# Designing an antibody Fv against a COQ10 START domain protein

The target is Coenzyme Q-binding protein COQ10 START domain-containing protein: MFTLKQTQEIPVSLEEAWDFFSRPQNLNEITPPDLEFRITSGKPEPMHEGQIITYKIKVAPMIWNSWVTEIKAVKPGKQFIDEQRSGPYKFWHHLHQFESTDNGTLLKDLVNYSLPFGILGNVAHSLYVKNKLQKIFNFRRQILLEKFG

The starting Fv, numbered sequentially along each chain: VH: DVQLQESGPSLVKPSQTLSLTCSVTGDSDSRRPLSWIRKFPGNRLEYMGYVGRNGKTGYNPSLKSRISITRDTSKNQYYLDLNSVTTEDTATYYCANNRLDYWGQGTLVTVSA VL: DIVLTQSPATLSVTPGNSVSLSCRASQSVELFLHWYQQKSHESPRLLIKYAMRRESGIPSRFRGRGRGTRFRLSINSVETEDFGMYFCQQSRNTNKTFGGGTKLEIK

The two are predicted to dock like this:
Amino acid sequence: MFTLKQTQEIPVSLEEAWDFFSRPQNLNEITPPDLEFRITSGKPEPMHEGQIITYKIKVAPMIWNSWVTEIKAVKPGKQFIDEQRSGPYKFWHHLHQFESTDNGTLLKDLVNYSLPFGILGNVAHSLYVKNKLQKIFNFRRQILLEKFG
Amino acid sequence: DVQLQESGPSLVKPSQTLSLTCSVTGDSDSRRPLSWIRKFPGNRLEYMGYVGRNGKTGYNPSLKSRISITRDTSKNQYYLDLNSVTTEDTATYYCANNRLDYWGQGTLVTVSA
Amino acid sequence: DIVLTQSPATLSVTPGNSVSLSCRASQSVELFLHWYQQKSHESPRLLIKYAMRRESGIPSRFRGRGRGTRFRLSINSVETEDFGMYFCQQSRNTNKTFGGGTKLEIK
Repeated sequence: MFTLKQTQEIPVSLEEAWDFFSRPQNLNEITPPDLEFRITSGKPEPMHEGQIITYKIKVAPMIWNSWVTEIKAVKPGKQFIDEQRSGPYKFWHHLHQFESTDNGTLLKDLVNYSLPFGILGNVAHSLYVKNKLQKIFNFRRQILLEKFG
Repeated sequence: DVQLQESGPSLVKPSQTLSLTCSVTGDSDSRRPLSWIRKFPGNRLEYMGYVGRNGKTGYNPSLKSRISITRDTSKNQYYLDLNSVTTEDTATYYCANNRLDYWGQGTLVTVSA
Repeated sequence: DIVLTQSPATLSVTPGNSVSLSCRASQSVELFLHWYQQKSHESPRLLIKYAMRRESGIPSRFRGRGRGTRFRLSINSVETEDFGMYFCQQSRNTNKTFGGGTKLEIK
């Protein structure tokens, strides 16, 4: 079981931050473009409890994998969880939290994940996935800084 | 539609302060981050600096002793001051949003005696 | 400062042919590299952001690729409206920098 944490303060109101992050299509905008994935569950609606979002994710040249996420524990303006129901991880649980601050909104991301049993026996694969996730969140941090300020 | 328009003098004498205004229209948010960029003769672009949403500024180190970027949120206007100019500051000056995905038309400023 | 070196300085091409422009960074900018077009008497126009993401309204003949220190902008089947200056720009840090530009001109 591995954990990734990230926090970032952005200079916008809690309401504005929530409005942006609770729309799945906006999350695509802040994802590295070389991480090819497409939402396949139709036109995404604003996030709600029990919502199923499906994706196709390119894992190798010409090889696409399916990912099914369920949205859980939605508290408007405060948090939501995206949890893998089917996909490349053995376990995936991503908590998104939002807190008002004097200078804007503090974004908190807590990812708990584990890899399939065969992959866990390969330390290089575990480091590869950890590094890839860190690059994704570093990219997100920079884009949010450029977008909000 | 959001529009950026640079304005100010087209001719400035050496040692004086170059002062430009960027007027923003079509945008109800008067606190958006804004950047200044200049283009020298010979097609070289130089990023000058920005003012962020909270009023924090960041400047190109080569200009830091001479540059000031400010704003007036009541007018949705942003200002560039460049002190102690020389003929090497002759350039077309642009304002743009901080992501540099939309730009003003630019204004040519010539520094000459 | 992160220095961006563009090559070639000038590229002459017959419309209908394809070209590739190069941008090299003095240190890694990850994916924070963007491409601009500037025609005479116009402001710069963003073409590609984040190395490979086309801006809205940009024709699919423009394609970007690269990461780290080496980047390319490809224009497949150049059209007459494509002639002008092309600049790369990095945003890895707050002191953004531009490449020296490539002039794309008719052969």

All structures and binding outcomes here are computed predictions, not measurements.

## 1. Heavy-chain R53F and light-chain L31F

Does R53F/L31F improve the fit to the target?

Prediction: No, binding worsens greatly. In the baseline, heavy-chain Arg53 lies against target Pro11 and hydrogen-bonds to its backbone, while light-chain Leu31 touches target Pro33, Asp34 and Phe139. The variant has no reliable pose, so neither replacement can be singled out. Both are dropped.

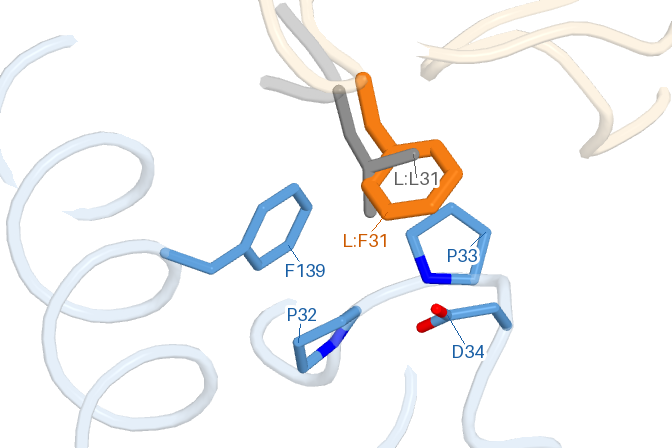
Light-chain L31F near target Pro33, Asp34 and Phe139, with the old side chain gray, the new one orange and the target blue. Here and below, any dashes link polar atoms that lie close in one sampled model; a bond that most other predictions lack is treated as absent in the text.

## 2. Light-chain R53F/S91K

Is R53F/S91K likely to gain or lose affinity?

Prediction: It likely loses affinity. Light-chain Arg53 hydrogen-bonds to the backbone of target Glu29 and Thr31, and Ser91 to target Gln142 and Glu146. Phenylalanine cannot donate such bonds, and lysine may crowd serine's site, but the new pose is too uncertain to tell. The baseline stays.

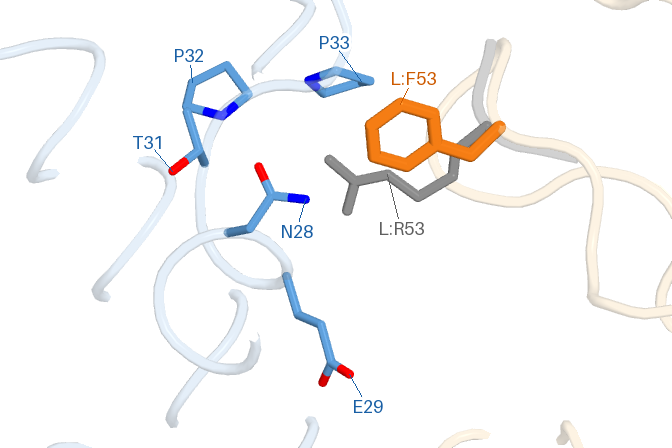
Light-chain R53F near target Glu29, Thr31 and Pro33.

## 3. Light-chain M52Y

Would you expect M52Y to destabilise the complex?

Prediction: Yes, it likely does. Tyrosine covers target Pro33 and Asp34 as methionine did. Elsewhere, light-chain Lys49 gains a salt bridge to target Glu146, while heavy-chain Arg99 loses contact with Glu146 and Lys147. The rigid ring may shift the binder, so Met52 stays.

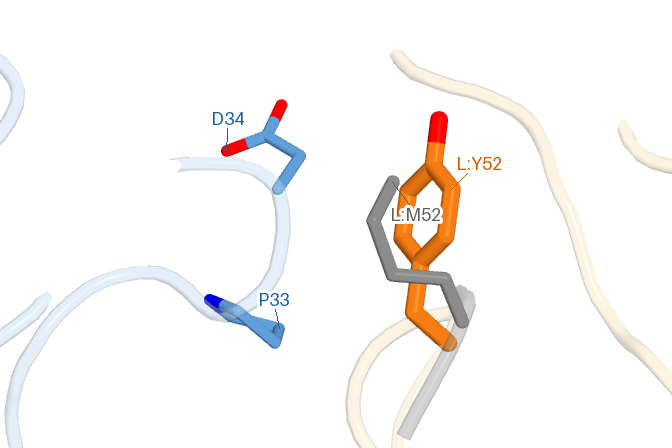
Light-chain M52Y beside target Pro33 and Asp34.

## 4. Heavy-chain R31K and light-chain R92Q

Should we expect R31K/R92Q to change binding?

Prediction: No, binding stays about the same. Neither residue at heavy-chain 31 steadily touches the target, and both at light-chain 92 only graze target Gln142. Little is at stake, and the baseline stands.

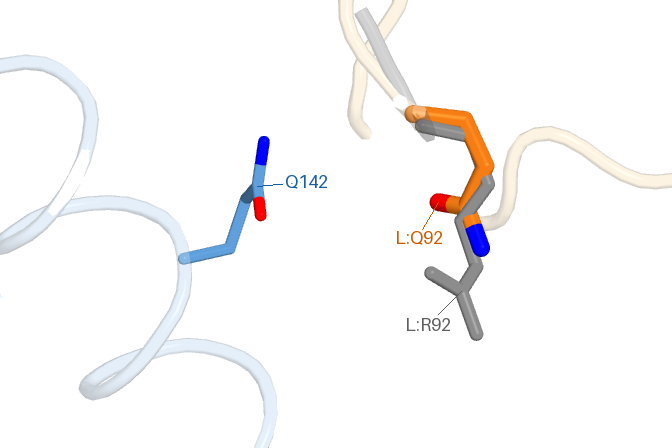
Light-chain R92Q near target Gln142.

## 5. Heavy-chain G52Y/N54K

Does G52Y/N54K improve complementarity?

Prediction: Yes, binding improves. Neither original residue in this CDR-H2 loop holds a steady contact. Now Tyr52 rests on target Leu145 and Gly149, while Lys54 reaches target Pro11 and Asn103, hydrogen-bonding to the latter's backbone. The longer side chains probably help by enlarging the interface. The pair enters the baseline.

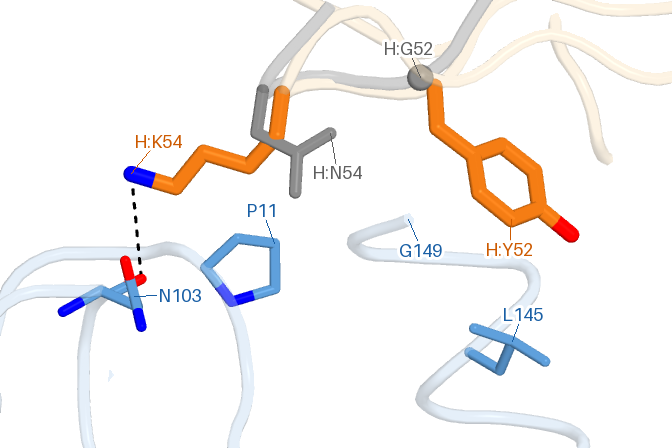
Heavy-chain G52Y/N54K with target Pro11, Asn103, Leu145 and Gly149.

## 6. Heavy-chain D29R and light-chain K49G

Will D29R/K49G gain or lose affinity?

Prediction: Probably neither. Heavy-chain Arg29 turns a like-charge encounter with target Glu16 into a salt bridge, and light-chain Gly49 gives up a glancing contact with target Glu29. However, heavy-chain Asn98 and Arg99 lose contacts with target Glu146. Gains and losses may cancel, and neither replacement is kept.

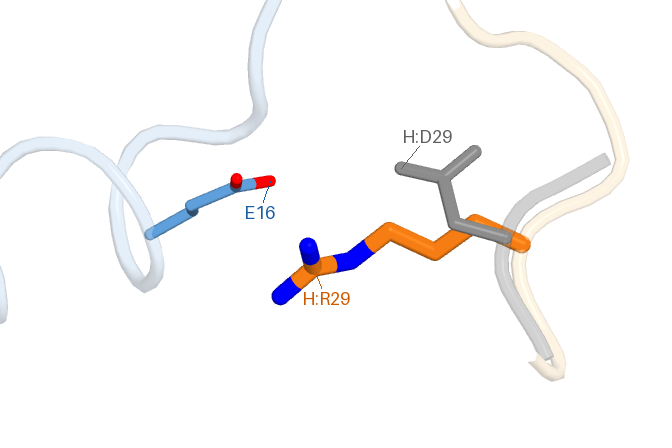
Heavy-chain D29R beside target Glu16.

## 7. Light-chain L31E/S91R

Would L31E/S91R destabilise the complex?

Prediction: Yes, severely. Glutamate puts a negative charge where Leu31 meets target Asp34, and bulky arginine replaces the serine bonded to target Gln142 and Glu146. Repulsion and crowding are plausible, but no dependable pose emerges to test either. Both are discarded.

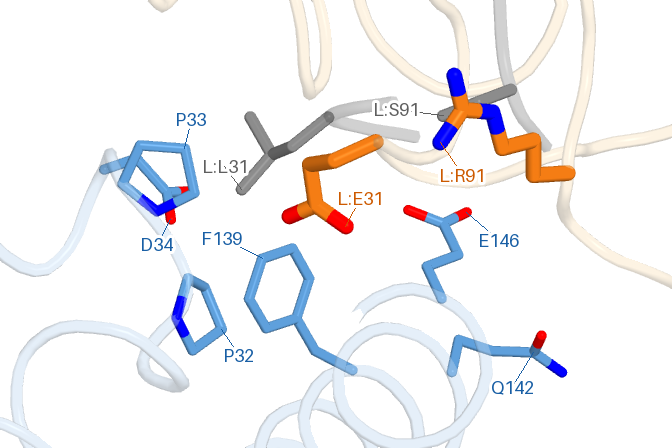
Light-chain L31E/S91R near target Asp34, Gln142 and Glu146.

## 8. Heavy-chain P33G/R99M

Does P33G/R99M leave binding intact, or change it?

Prediction: It changes for the better. In CDR-H3, Met99 keeps arginine's packing against target Glu146 and Lys147 without placing a positive charge beside that lysine. This relief may outweigh losing heavy-chain Pro33's contact with target Phe148 and Asn98's bond to Glu146, though neither replacement is tested alone. Both join the baseline.

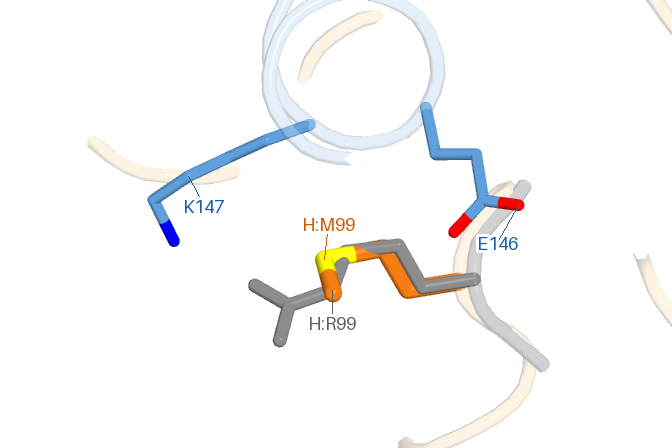
Heavy-chain R99M against target Glu146 and Lys147.

## 9. Heavy-chain K56Y

Does K56Y give a better fit?

Prediction: No, binding worsens. Neither side chain steadily touches the target. Heavy-chain Tyr52 slips off target Leu145, but the contacts offer no firm explanation. Lys56 stays.

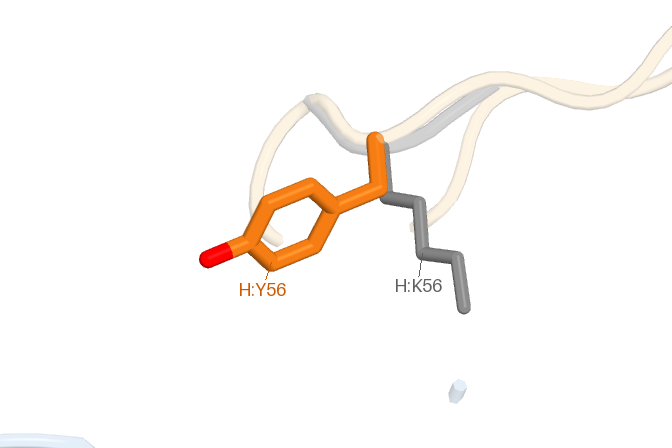
Heavy-chain K56Y, with no target residue close enough to draw.

## 10. Light-chain Y50M

Is Y50M likely to raise or lower affinity?

Prediction: Affinity likely falls sharply. Methionine touches the same target residues, Pro33, Phe139 and Ile143, so contact partners alone do not explain it. A broad, rigid ring presumably fills this hydrophobic patch better than a flexible chain. Tyr50 is retained.

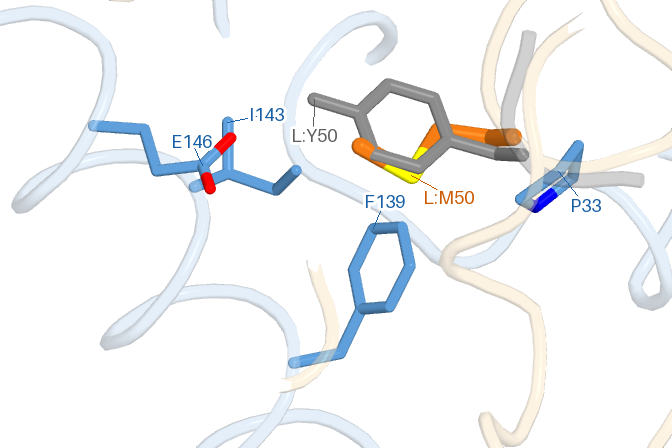
Light-chain Y50M among target Pro33, Phe139 and Ile143.

## 11. Light-chain F32S

Would you expect F32S to make the complex less stable?

Prediction: Yes, much less. Phe32 in CDR-L1 lies against target Phe139 and Gln142, whereas serine offers only a hydrogen bond to Gln142. That apparently cannot repay the lost aromatic packing, so Phe32 stays.

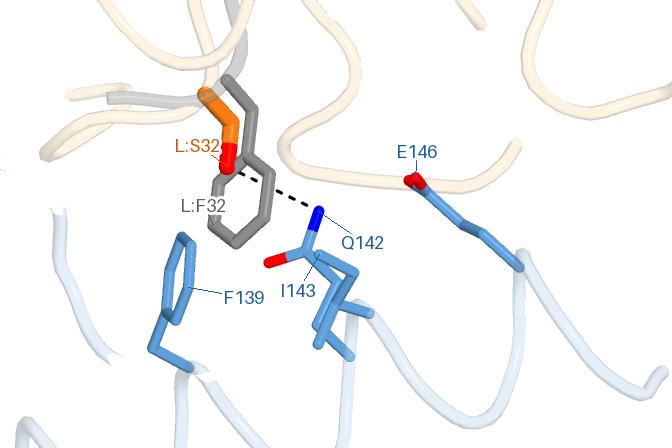
Light-chain F32S near target Phe139 and Gln142.

## 12. Heavy-chain K54L

Should we expect K54L to alter binding?

Prediction: No, binding is essentially intact. Leucine keeps the packing on target Pro11 and Asn103 but loses the backbone hydrogen bond. Covering this surface seems to matter more than charge or that bond. The baseline keeps Lys54.

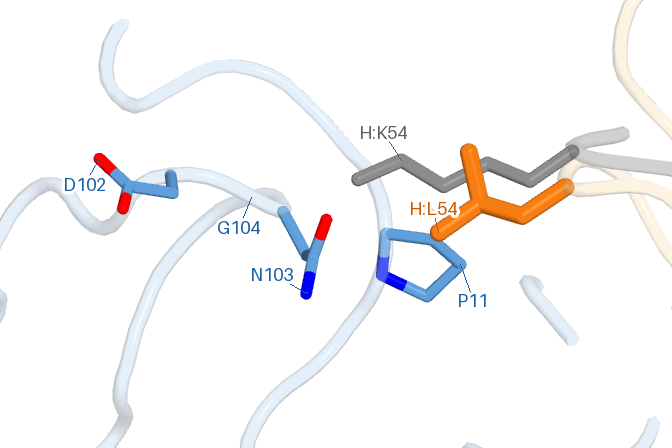
Heavy-chain K54L beside target Pro11 and Asn103.

## 13. Heavy-chain R53P

Does R53P improve complementarity?

Prediction: No, binding worsens. In the current baseline, Arg53 forms a salt bridge with target Glu16, while proline merely brushes target Phe148. Neighbouring Tyr52 also rearranges, gaining Phe148 and trading its packing on Leu145 for a backbone hydrogen bond. The lost charge pair or a stiffened loop could be responsible. Arg53 remains.

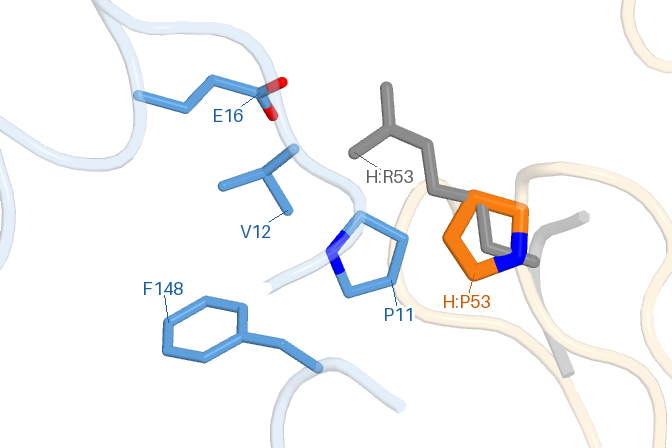
Heavy-chain R53P near target Glu16 and Phe148.

## 14. Heavy-chain S30L

Will S30L gain or lose affinity?

Prediction: Likely neither. Serine and leucine both lack steady target contacts here in CDR-H1, so the added hydrophobic bulk seems to have nothing to cover. The baseline is unchanged.

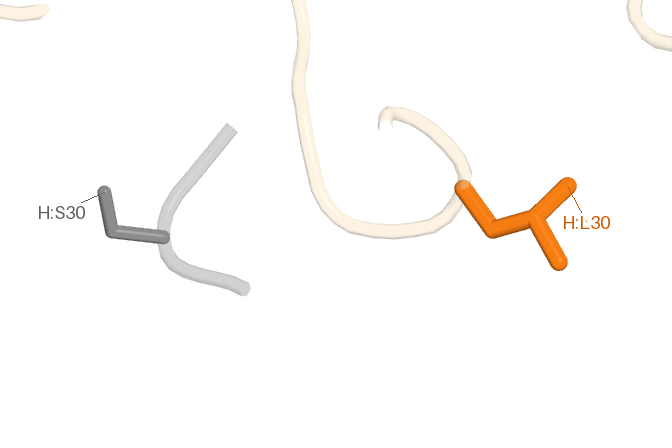
Heavy-chain S30L, with the old binder laid onto the new pose and no target residue near enough to draw.

## 15. Heavy-chain S30T

Would S30T destabilise the complex?

Prediction: No, stability stays about the same. Threonine finds no lasting partner either. Heavy-chain Tyr52 loses its packing on target Leu145, suggesting that this contact is dispensable. Ser30 stays.

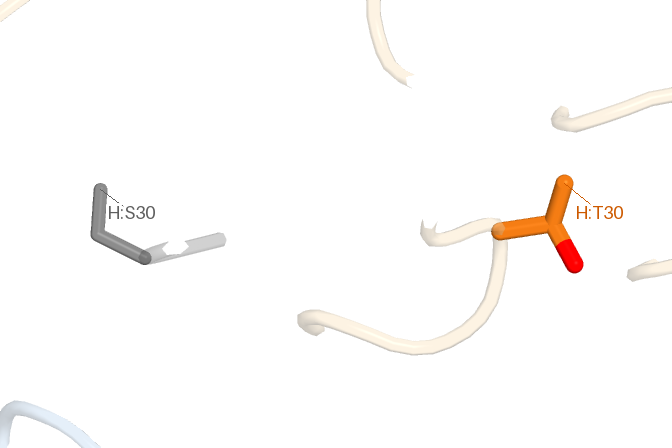
Heavy-chain S30T, with the old binder overlaid on the new pose and no target residue in range.

## 16. Light-chain L31R/F32V

Does L31R/F32V preserve binding, or change it?

Prediction: It changes greatly, for the worse. Arg31 keeps leucine's contacts and adds a salt bridge to target Asp34, but Val32 loses target Gln142 and hardly reaches Phe139. Light-chain Arg92 also loses a hydrogen bond to Gln142. Given F32S, the missing ring is the likelier cause. Neither replacement is kept.

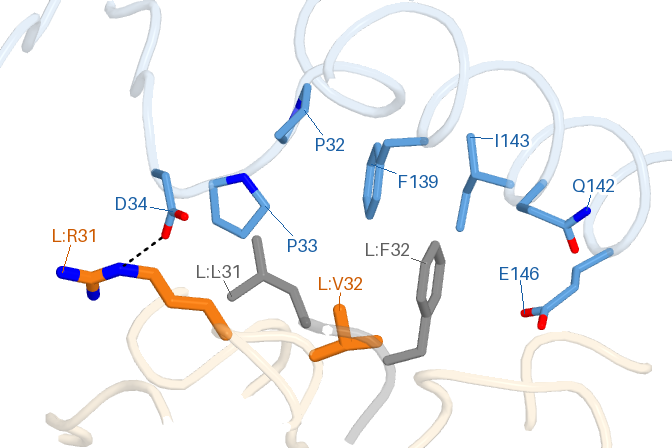
Light-chain L31R/F32V near target Pro33, Asp34, Phe139 and Gln142.

## 17. Heavy-chain R32Y

Does R32Y improve the fit at the interface?

Prediction: Yes, binding improves. Position 32 exchanges a salt bridge with target Glu16 for packing on target Val12 and Phe148. Heavy-chain Tyr52 shifts its packing from target Leu145 to Glu146 and hydrogen-bonds to both backbones. Covering hydrophobic surface appears worth more than this salt bridge, perhaps because heavy-chain Arg53 still pairs with Glu16. The replacement is kept.

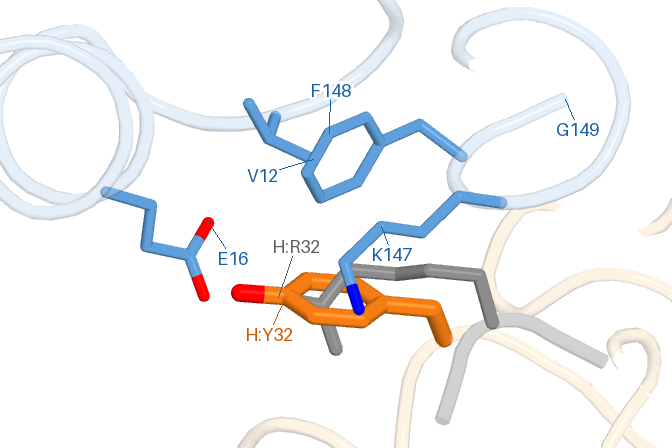
Heavy-chain R32Y with target Val12, Glu16 and Phe148.

## What this target wants

The best design carries heavy-chain R32Y/P33G/G52Y/N54K/R99M and the original light chain. It has a confidently modelled interface and is predicted to bind far better than the start.

Its sequence: VH: DVQLQESGPSLVKPSQTLSLTCSVTGDSDSRYGLSWIRKFPGNRLEYMGYVYRKGKTGYNPSLKSRISITRDTSKNQYYLDLNSVTTEDTATYYCANNMLDYWGQGTLVTVSA VL: DIVLTQSPATLSVTPGNSVSLSCRASQSVELFLHWYQQKSHESPRLLIKYAMRRESGIPSRFRGRGRGTRFRLSINSVETEDFGMYFCQQSRNTNKTFGGGTKLEIK

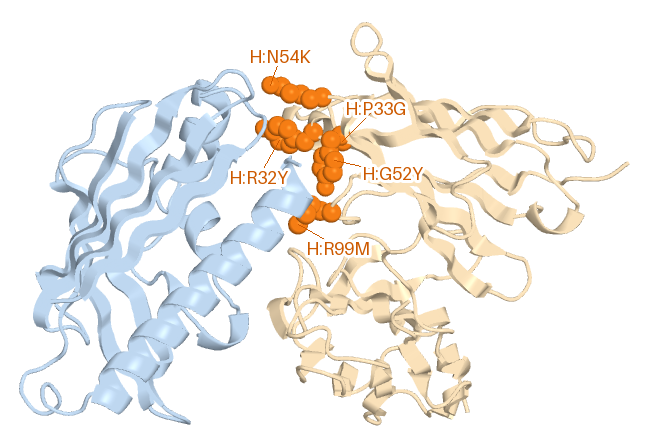
The final complex, with the target pale blue, the binder pale orange and the changed side chains as orange spheres.

On the light chain, the predictions favor aromatic rings at 32 and 50, covering target Phe139 and, between them, Pro33, Gln142 and Ile143. Leu31 and Met52 cover target Pro33 and Asp34. Polar contacts surround this core: light-chain Arg53 meets the backbone of target Glu29 and Thr31, Arg67 pairs with Asp34, Ser91 and Arg92 bond to Gln142, and Lys96 pairs with Glu146.

On the heavy chain, they favor tyrosine at 32 against target Val12 and Phe148, and arginine at 53 facing Glu16. Tyrosine at 52 along the target's C-terminal end, lysine or leucine at 54 beside Pro11, and uncharged methionine at 99 beside Lys147 also fit, though these gains come from paired replacements.

The predictions argue against removing either light-chain ring, or introducing tyrosine at light-chain 52, proline at heavy-chain 53 or tyrosine at heavy-chain 56. Long, positive side chains at light-chain 91 are suspect, though tried only in pairs. A new salt bridge or hydrogen bond is not expected to make up for lost aromatic packing.